# Fitting an antibody to a Pseudochrobactrum DUF5666 protein

This site on the Pseudochrobactrum DUF5666 domain-containing protein mixes hydrophobic side chains with acidic ones. A binder has to cover the greasy surface without leaving carboxylates cut off from water and unpaired.

Target: MFSSTGFTQTAESDYQGPVVTSCKTIGTLAAEWDKTSEQWPEITLQAKVKAVHEANPIAVTELCPNQRLQVICLEYDNSALKAGDHVEVSGMLTNSFKGGVVIDPCSTRLQQD

Starting Fv: VH: QVQLVQSGAEVKKPGASVKVSCKASGYTFTRYAMNWMRQAPGQGLEWMGWIIPSNGKTKYADKFQGRVTFTLDTSISTAYMELSRLRSDDTAVYYCARERRIEGPALDYWGQGTLVTVSS VL: DVVMTQSPLSLPVTLGQPASISCRSSQSLLNSLGNSALHWYLQKPGQSPQLLIYKASNRFSGVPDRFSGSGSGTDFTLKISRVEAEDVGVYYCMQSAEYPFTFGQGTKLEIK

Predicted structure:
Amino acid sequence: MFSSTGFTQTAESDYQGPVVTSCKTIGTLAAEWDKTSEQWPEITLQAKVKAVHEANPIAVTELCPNQRLQVICLEYDNSALKAGDHVEVSGMLTNSFKGGVVIDPCSTRLQQD
Amino acid sequence: QVQLVQSGAEVKKPGASVKVSCKASGYTFTRYAMNWMRQAPGQGLEWMGWIIPSNGKTKYADKFQGRVTFTLDTSISTAYMELSRLRSDDTAVYYCARERRIEGPALDYWGQGTLVTVSS
Amino acid sequence: DVVMTQSPLSLPVTLGQPASISCRSSQSLLNSLGNSALHWYLQKPGQSPQLLIYKASNRFSGVPDRFSGSGSGTDFTLKISRVEAEDVGVYYCMQSAEYPFTFGQGTKLEIK
Repeated sequence: MFSSTGFTQTAESDYQGPVVTSCKTIGTLAAEWDKTSEQWPEITLQAKVKAVHEANPIAVTELCPNQRLQVICLEYDNSALKAGDHVEVSGMLTNSFKGGVVIDPCSTRLQQD
Repeated sequence: QVQLVQSGAEVKKPGASVKVSCKASGYTFTRYAMNWMRQAPGQGLEWMGWIIPSNGKTKYADKFQGRVTFTLDTSISTAYMELSRLRSDDTAVYYCARERRIEGPALDYWGQGTLVTVSS
Repeated sequence: DVVMTQSPLSLPVTLGQPASISCRSSQSLLNSLGNSALHWYLQKPGQSPQLLIYKASNRFSGVPDRFSGSGSGTDFTLKISRVEAEDVGVYYCMQSAEYPFTFGQGTKLEIK
């Protein structure tokens, strides 16, 4: 689409970058998002790995071990992770369910300290 | 706006190789698997496999195992498909397409297609 | 490999009338997370395929509400409530429940 069409989009871009969230606040974010929308937010958070599972063909990484809320990261490969690891998490927050949220696609990066 | 732009049409002789590129824009390239399909003239779609940009892991359909290679250049958000030892029945339009989600993946955005013609 | 069988293969429809396309799989498409990994695409003449319906019944962004999908297990249906000229093309179902991902043969929808 040409800018010369005379249409300055008043919202130049609705993309604001990833929403920074946390283990404590991700559930509130998911609950406030329109469940019928395909435009679920891209998010980032820092978290501890609770558990890792390989459910071929899907790798499931549970996050946020000290929260009642189940935080599920569906990623392509979690073979480098173990419970207790500290990770930077990014991905697409998706449908929530009673007691939990899902990030899919999800990526994790081990944090160096 | 997600966009996948593929390289131009190719004409090849039997026994040669072809390398098709797929340049992505409008999304985080490393977040989504890139799939490759082909469609012979007047025929249906055939899945060739995928590559995961974040780690380079590949899955190839058994039919193409040993002849196809998927690669990436993440610095320019580009995926490549190379098919070797071409035969006339490899004549097809080749497509890249992005997975929507890891769980039960649909292919939400497709490239425009690249015609590869293999003839004597 | 999971075989996907579409019917009909050719579907002439009068403008404004409903259309229905069937897709049957050789095995259940329910994946390990409880979702039907069955998707519908439209390939308009001279274009690449475009996603219409994902996971059996979910309309993709920008797809008109005259398109709907239903079904579970092995039997799936795409419906168009009132066919428009822009709906002409070839419709494919695809499964992503098991590798290799496989497509139906296609259903060519034409205005008669």

All structures and binding outcomes here are computed predictions, not measurements. Numbering is sequential along each chain.

Initially, heavy-chain R31 forms a salt bridge with target E42, heavy-chain E99 hydrogen-bonds to target Y76, and heavy-chain I102 sits among target I58, E75, Y76 and P105. Each step modifies the reference, meaning the best design so far.

## Step 1: heavy-chain E99→A + I102→L

The thing to know about this CDR-H3 pair is that it weakens predicted binding. Alanine loses the hydrogen bond to target Y76, while leucine keeps isoleucine's partners. Heavy-chain A33 also stops packing against that tyrosine. The reference stands.

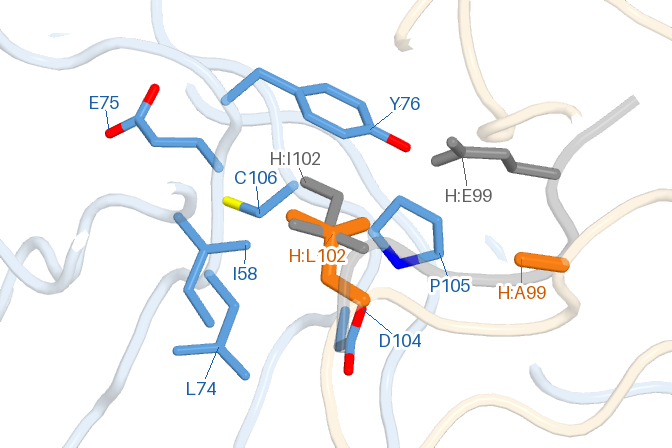
Heavy-chain E99→A + I102→L near target Y76, with old side chains gray, new ones orange and target residues blue. The close-ups each come from a single predicted structure, whose polar contacts are dashed; the text follows the consensus of the predictions, so the two can differ.

## Step 2: heavy-chain I102→L + light-chain A97→L + Y99→L

The short version: likely better binding, and all three carry forward. Heavy-chain L102, branching farther from the backbone, now also reaches target L74. In CDR-L3, L97 grazes target N56 and P57, and L99 keeps the P57 contact. Heavy-chain W50 and E99 gain packing against target Y76. Fuller hydrophobic coverage may explain the shared gain.

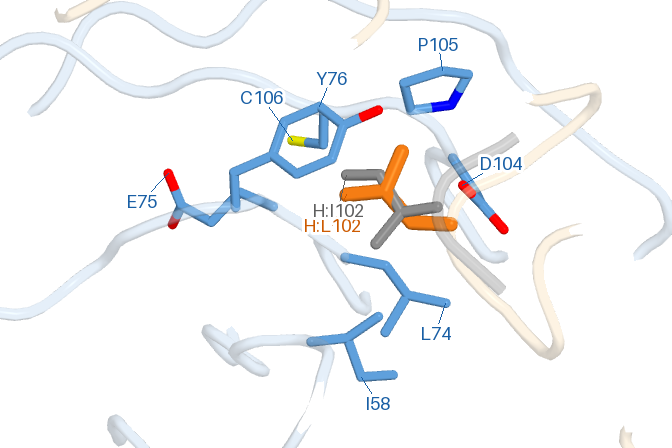
Heavy-chain I102→L among target I58, L74 and Y76.

## Step 3: heavy-chain A106→G + light-chain L33→F

When it comes to this pair, predicted binding gets worse, so neither stays. Light-chain F33 meets target L74 as leucine did, and heavy-chain position 106 makes no lasting contact either way. The pose shifts, perhaps because glycine loosens CDR-H3.

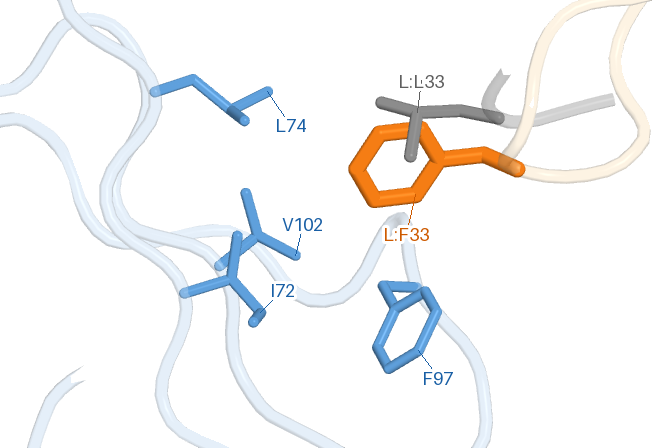
Light-chain L33→F near target I72 and L74.

## Step 4: heavy-chain G26→I + light-chain L33→F + E98→Q

This interface is likely better than the reference's, and the trio is adopted. Heavy-chain I26 has no stable target partner, light-chain F33 lies against target L74, and light-chain Q98 brushes target N56 and P57. Their predecessors did the same, so contacts don't explain the gain.

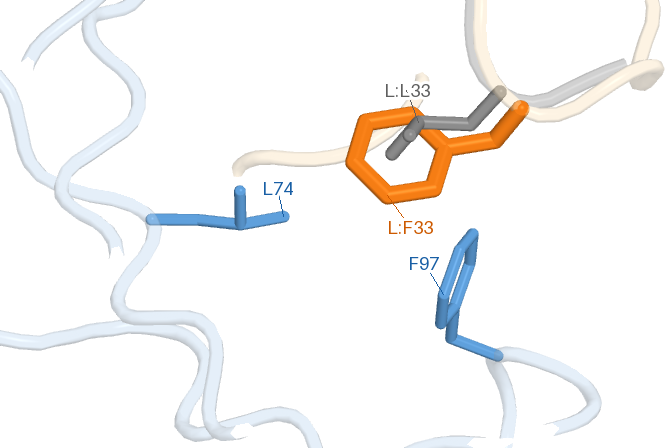
Light-chain L33→F beside target L74 and F97.

## Step 5: heavy-chain Y32→W + L102→V

This variant is predicted to bind far less readily and is dropped. W32 still meets target P105. V102 keeps the backbone hydrogen bond to target D104 but loses all of leucine's packing, presumably because valine is too short.

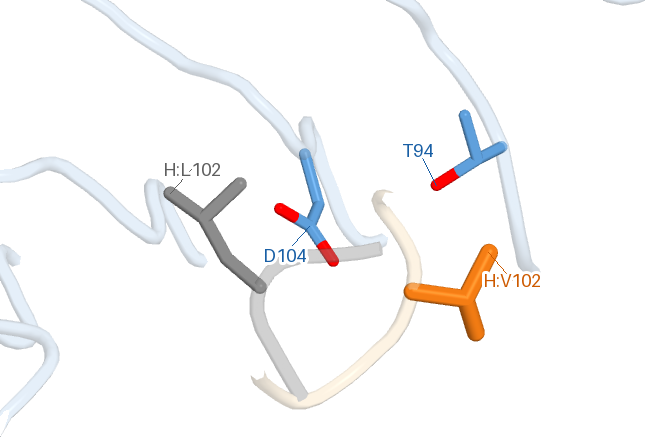
Heavy-chain L102→V near target T94 and D104, with the old binder overlaid on the new pose.

## Step 6: heavy-chain R101→Y + light-chain F33→K + L97→F

These substitutions greatly weaken the modelled interaction. Heavy-chain Y101 stays against target D104, though without arginine's complementary charge. Light-chain K33 leaves hydrophobic target L74, and light-chain F97 loses the faint touch on target N56 and P57. The binder shifts, and nothing is kept.

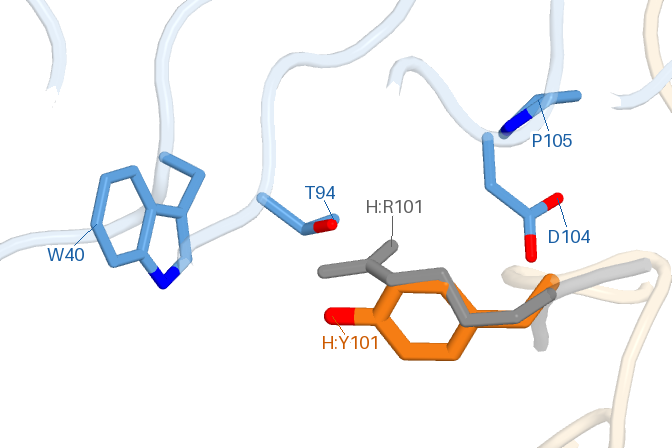
Heavy-chain R101→Y near target W40, T94 and D104.

## Step 7: heavy-chain E99→D + E103→V + light-chain L99→F

In brief: likely worse binding, leaving the reference unchanged. The shorter heavy-chain D99 still hydrogen-bonds to target Y76 but no longer packs there. Heavy-chain V103 preserves glutamate's contacts, and light-chain F99 adds target N56. Heavy-chain P105 leaves target P57, so packing losses may outweigh that addition.

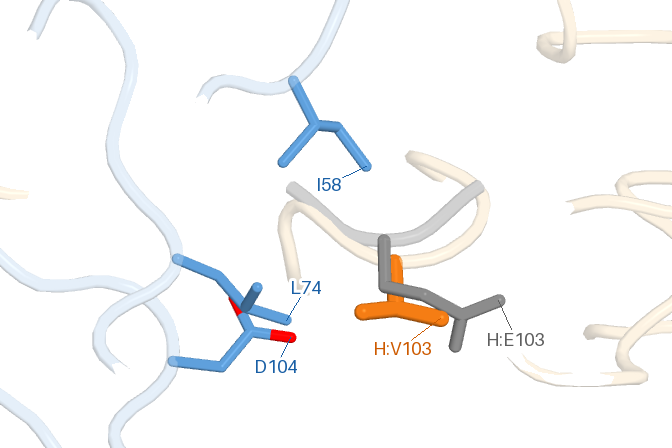
Heavy-chain E103→V near target I58, L74 and D104.

## Step 8: heavy-chain K57→V + L102→R

With this pair, expected binding gets much worse, and both are discarded. V57 removes a CDR-H2 salt bridge to target D77. In a shifted pose, R102 hydrogen-bonds to the backbone of target P57 but retains only Y76 among leucine's packing partners. Charge probably suits this largely nonpolar patch poorly.

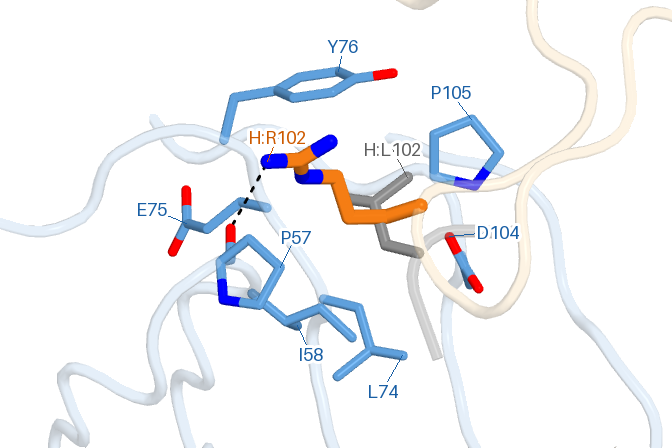
Heavy-chain L102→R near target P57, I58 and Y76.

## Step 9: heavy-chain T28→I + E99→A + L102→I

The interface is likely poorer than that of the reference, which stays. I28 only skims target E42, as threonine did. A99 gives up target Y76, and I102 loses target L74. The pose moves, bringing heavy-chain E103 near target D104, where the two acids may repel.

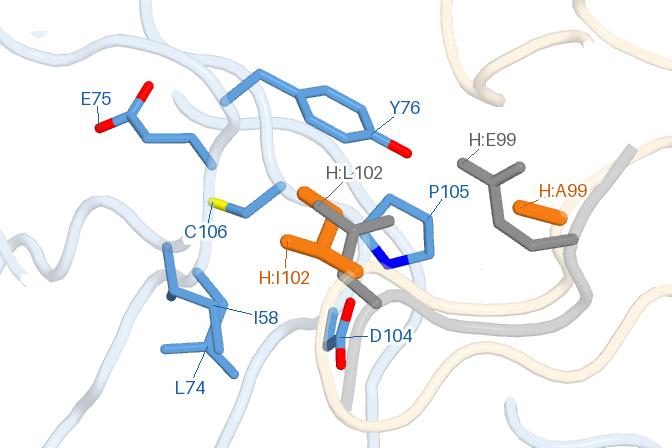
Heavy-chain E99→A + L102→I near target L74 and Y76, with the old binder overlaid on the new pose.

## Step 10: heavy-chain N55→Y + L102→R + light-chain F101→Q

This variant is expected to associate far less readily and is set aside. Heavy-chain Y55 trades a hydrogen bond to target D77 for packing, and the salt bridge from heavy-chain K57 disappears as the pose shifts. Heavy-chain R102 keeps most of leucine's neighbours but puts charge among them. Light-chain Q101 loses target P57.

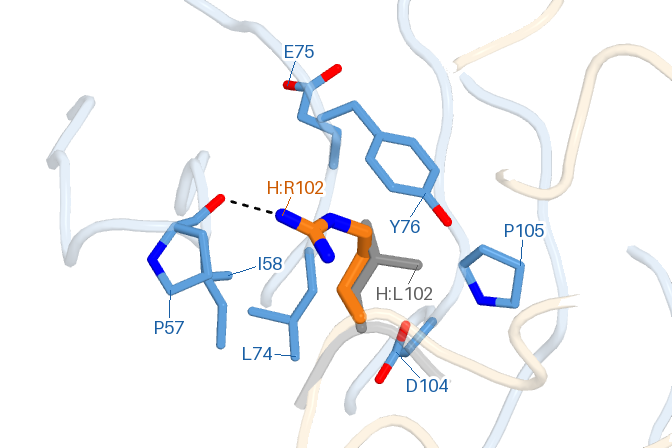
Heavy-chain L102→R among target P57, L74 and Y76.

## Step 11: heavy-chain R31→E + R101→F + light-chain A97 position, L97→G

The main point is that this trio sharply weakens predicted binding, so it goes no further. Heavy-chain E31 reverses a charge, exchanging the target E42 salt bridge and surrounding contacts for target S107. Heavy-chain F101 lies against target T94 and D104, while light-chain G97 loses its slight contact. Removing two arginines facing acids plausibly contributes to the altered pose.

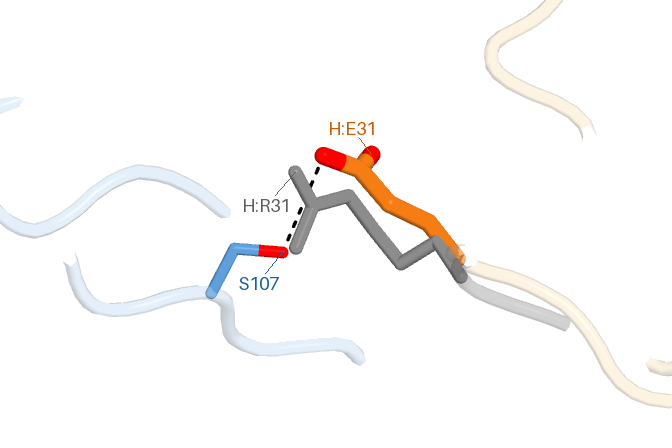
Heavy-chain R31→E beside target S107, with the old binder overlaid on the new pose.

## Step 12: heavy-chain T28→I + R100→T + light-chain S32→I

The upshot: likely much worse binding, and no new reference. All three new side chains make only glancing contact. Heavy-chain R100 has no consistent target partner in the reference, so the damage may be indirect: the binder moves, and CDR-H3 loses some packing against target Y76 and P57.

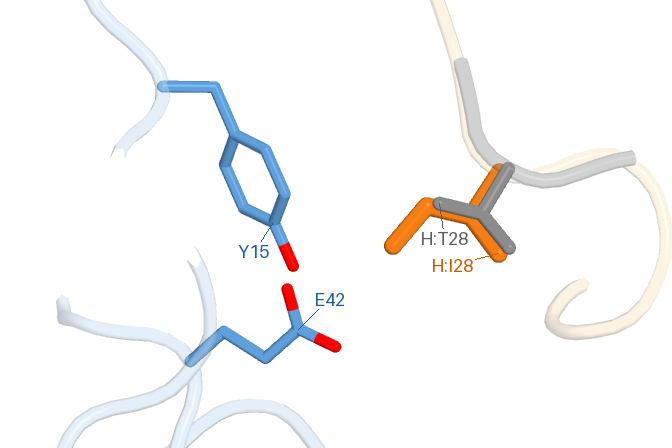
Heavy-chain T28→I near target Y15 and E42, with the old binder overlaid on the new pose.

## Step 13: heavy-chain R101→N + L102→I

Here modelled binding gets worse, and the reference holds. N101 gains a hydrogen bond to target D104 but gives up positive charge, and I102 again misses target L74. In the shifted pose, heavy-chain R31 and W50 also lose packing.

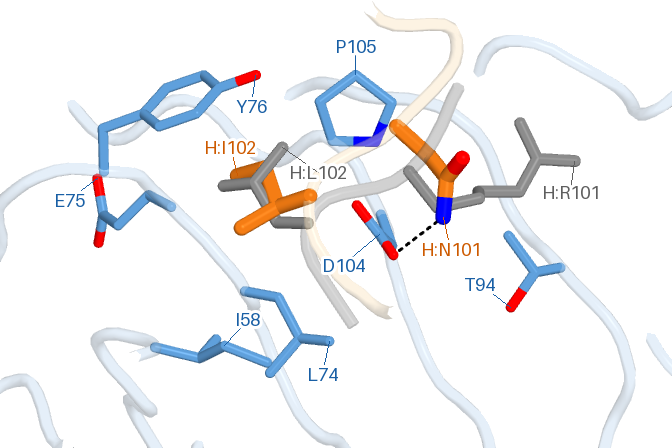
Heavy-chain R101→N + L102→I near target L74 and D104.

## Step 14: heavy-chain Y32→M + L102→Y + light-chain F101→Y

This interface is likely far worse and is not retained. Heavy-chain M32 keeps target P105, while light-chain Y101 merely grazes target P57. Heavy-chain Y102 holds all of leucine's partners and adds target C106, yet heavy-chain R31 loses most of its packing. The larger ring may fit at its neighbours' expense.

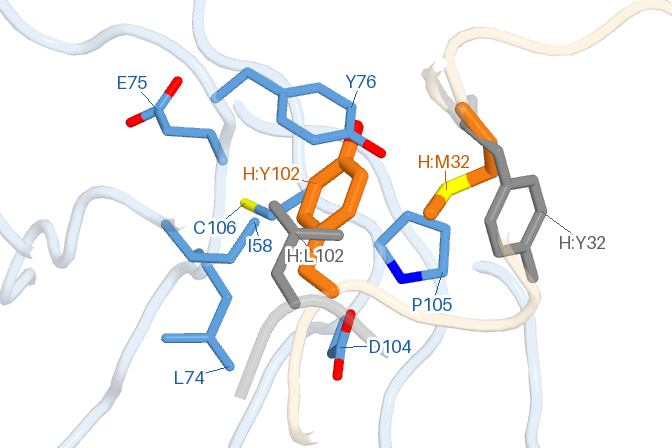
Heavy-chain Y32→M + L102→Y near target Y76, P105 and C106.

## Step 15: heavy-chain Y32→M + A33→R + R101→H

This variant is predicted to bind much less readily and is dropped. M32 leaves target P105, and H101 scarcely reaches target T94 and D104. R33 keeps alanine's contacts with target Y76, though its bulk may contribute to the changed pose.

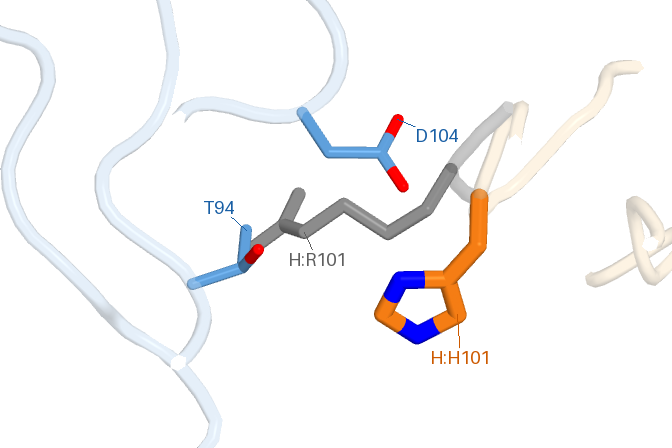
Heavy-chain R101→H near target T94 and D104, with the old binder overlaid on the new pose.

## Step 16: heavy-chain E99→A + D108→A

The thing to know about this pair is that it strengthens the predicted interaction, giving a new reference. A99 loses target Y76, and position 108 has no persistent contact before or after. Heavy-chain W50 gains target P57, while heavy-chain P105 moves to target I58. Removing two negative charges may suit this acidic site. However, E99→A also appears in two unfavorable steps and D108→A is never isolated, so neither earns sole credit.

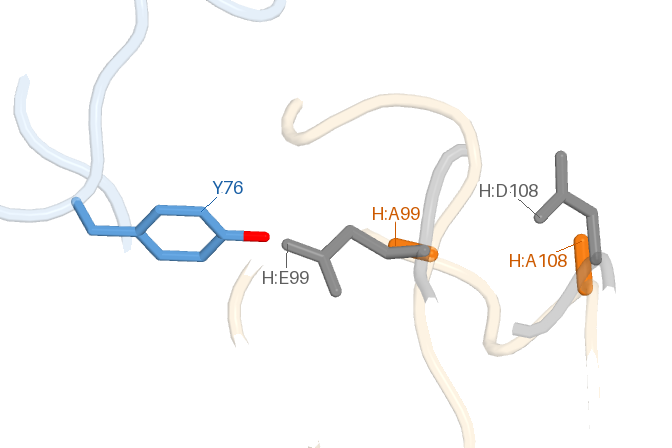
Heavy-chain E99→A + D108→A with target Y76.

## What the predictions favor

The best design combines steps 2, 4 and 16 and is predicted to bind far better than the start, with a confidently modelled interface.

Final Fv: VH: QVQLVQSGAEVKKPGASVKVSCKASIYTFTRYAMNWMRQAPGQGLEWMGWIIPSNGKTKYADKFQGRVTFTLDTSISTAYMELSRLRSDDTAVYYCARARRLEGPALAYWGQGTLVTVSS VL: DVVMTQSPLSLPVTLGQPASISCRSSQSLLNSFGNSALHWYLQKPGQSPQLLIYKASNRFSGVPDRFSGSGSGTDFTLKISRVEAEDVGVYYCMQSLQLPFTFGQGTKLEIK

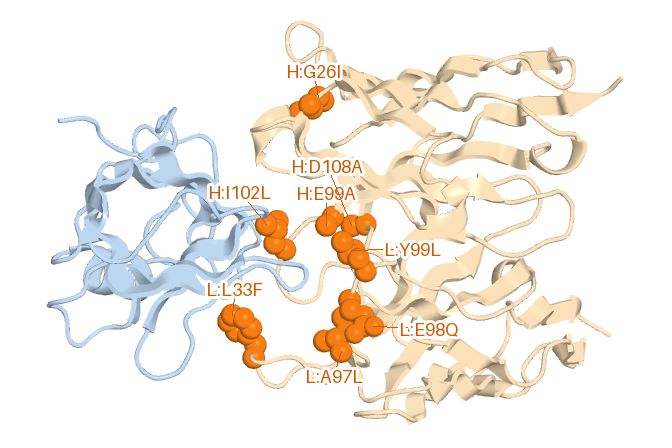
The final complex, with target pale blue, binder pale orange and side chains that differ from the start as orange spheres.

The predictions favor leucine at heavy-chain 102, against target I58, L74, E75, Y76 and P105, with the CDR-H3 backbone hydrogen-bonded to target D104. Hydrophobic side chains surround it: heavy-chain A33, W50 and I52 on target Y76, heavy-chain Y32 on target P105, and light-chain F33 and L99 on target L74 and P57.

The target's acids favor basic or polar partners. Heavy-chain R31 pairs with target E42, heavy-chain K57 and N55 with target D77, and heavy-chain R100 with target E38, while heavy-chain R101 rests against target D104.

Avoid removing those basic residues, or putting beta-branched, charged or aromatic side chains at heavy-chain 102. The hydrogen bond from heavy-chain E99 appears expendable, at least alongside heavy-chain D108→A. Because every step bundles substitutions, these preferences remain inferences.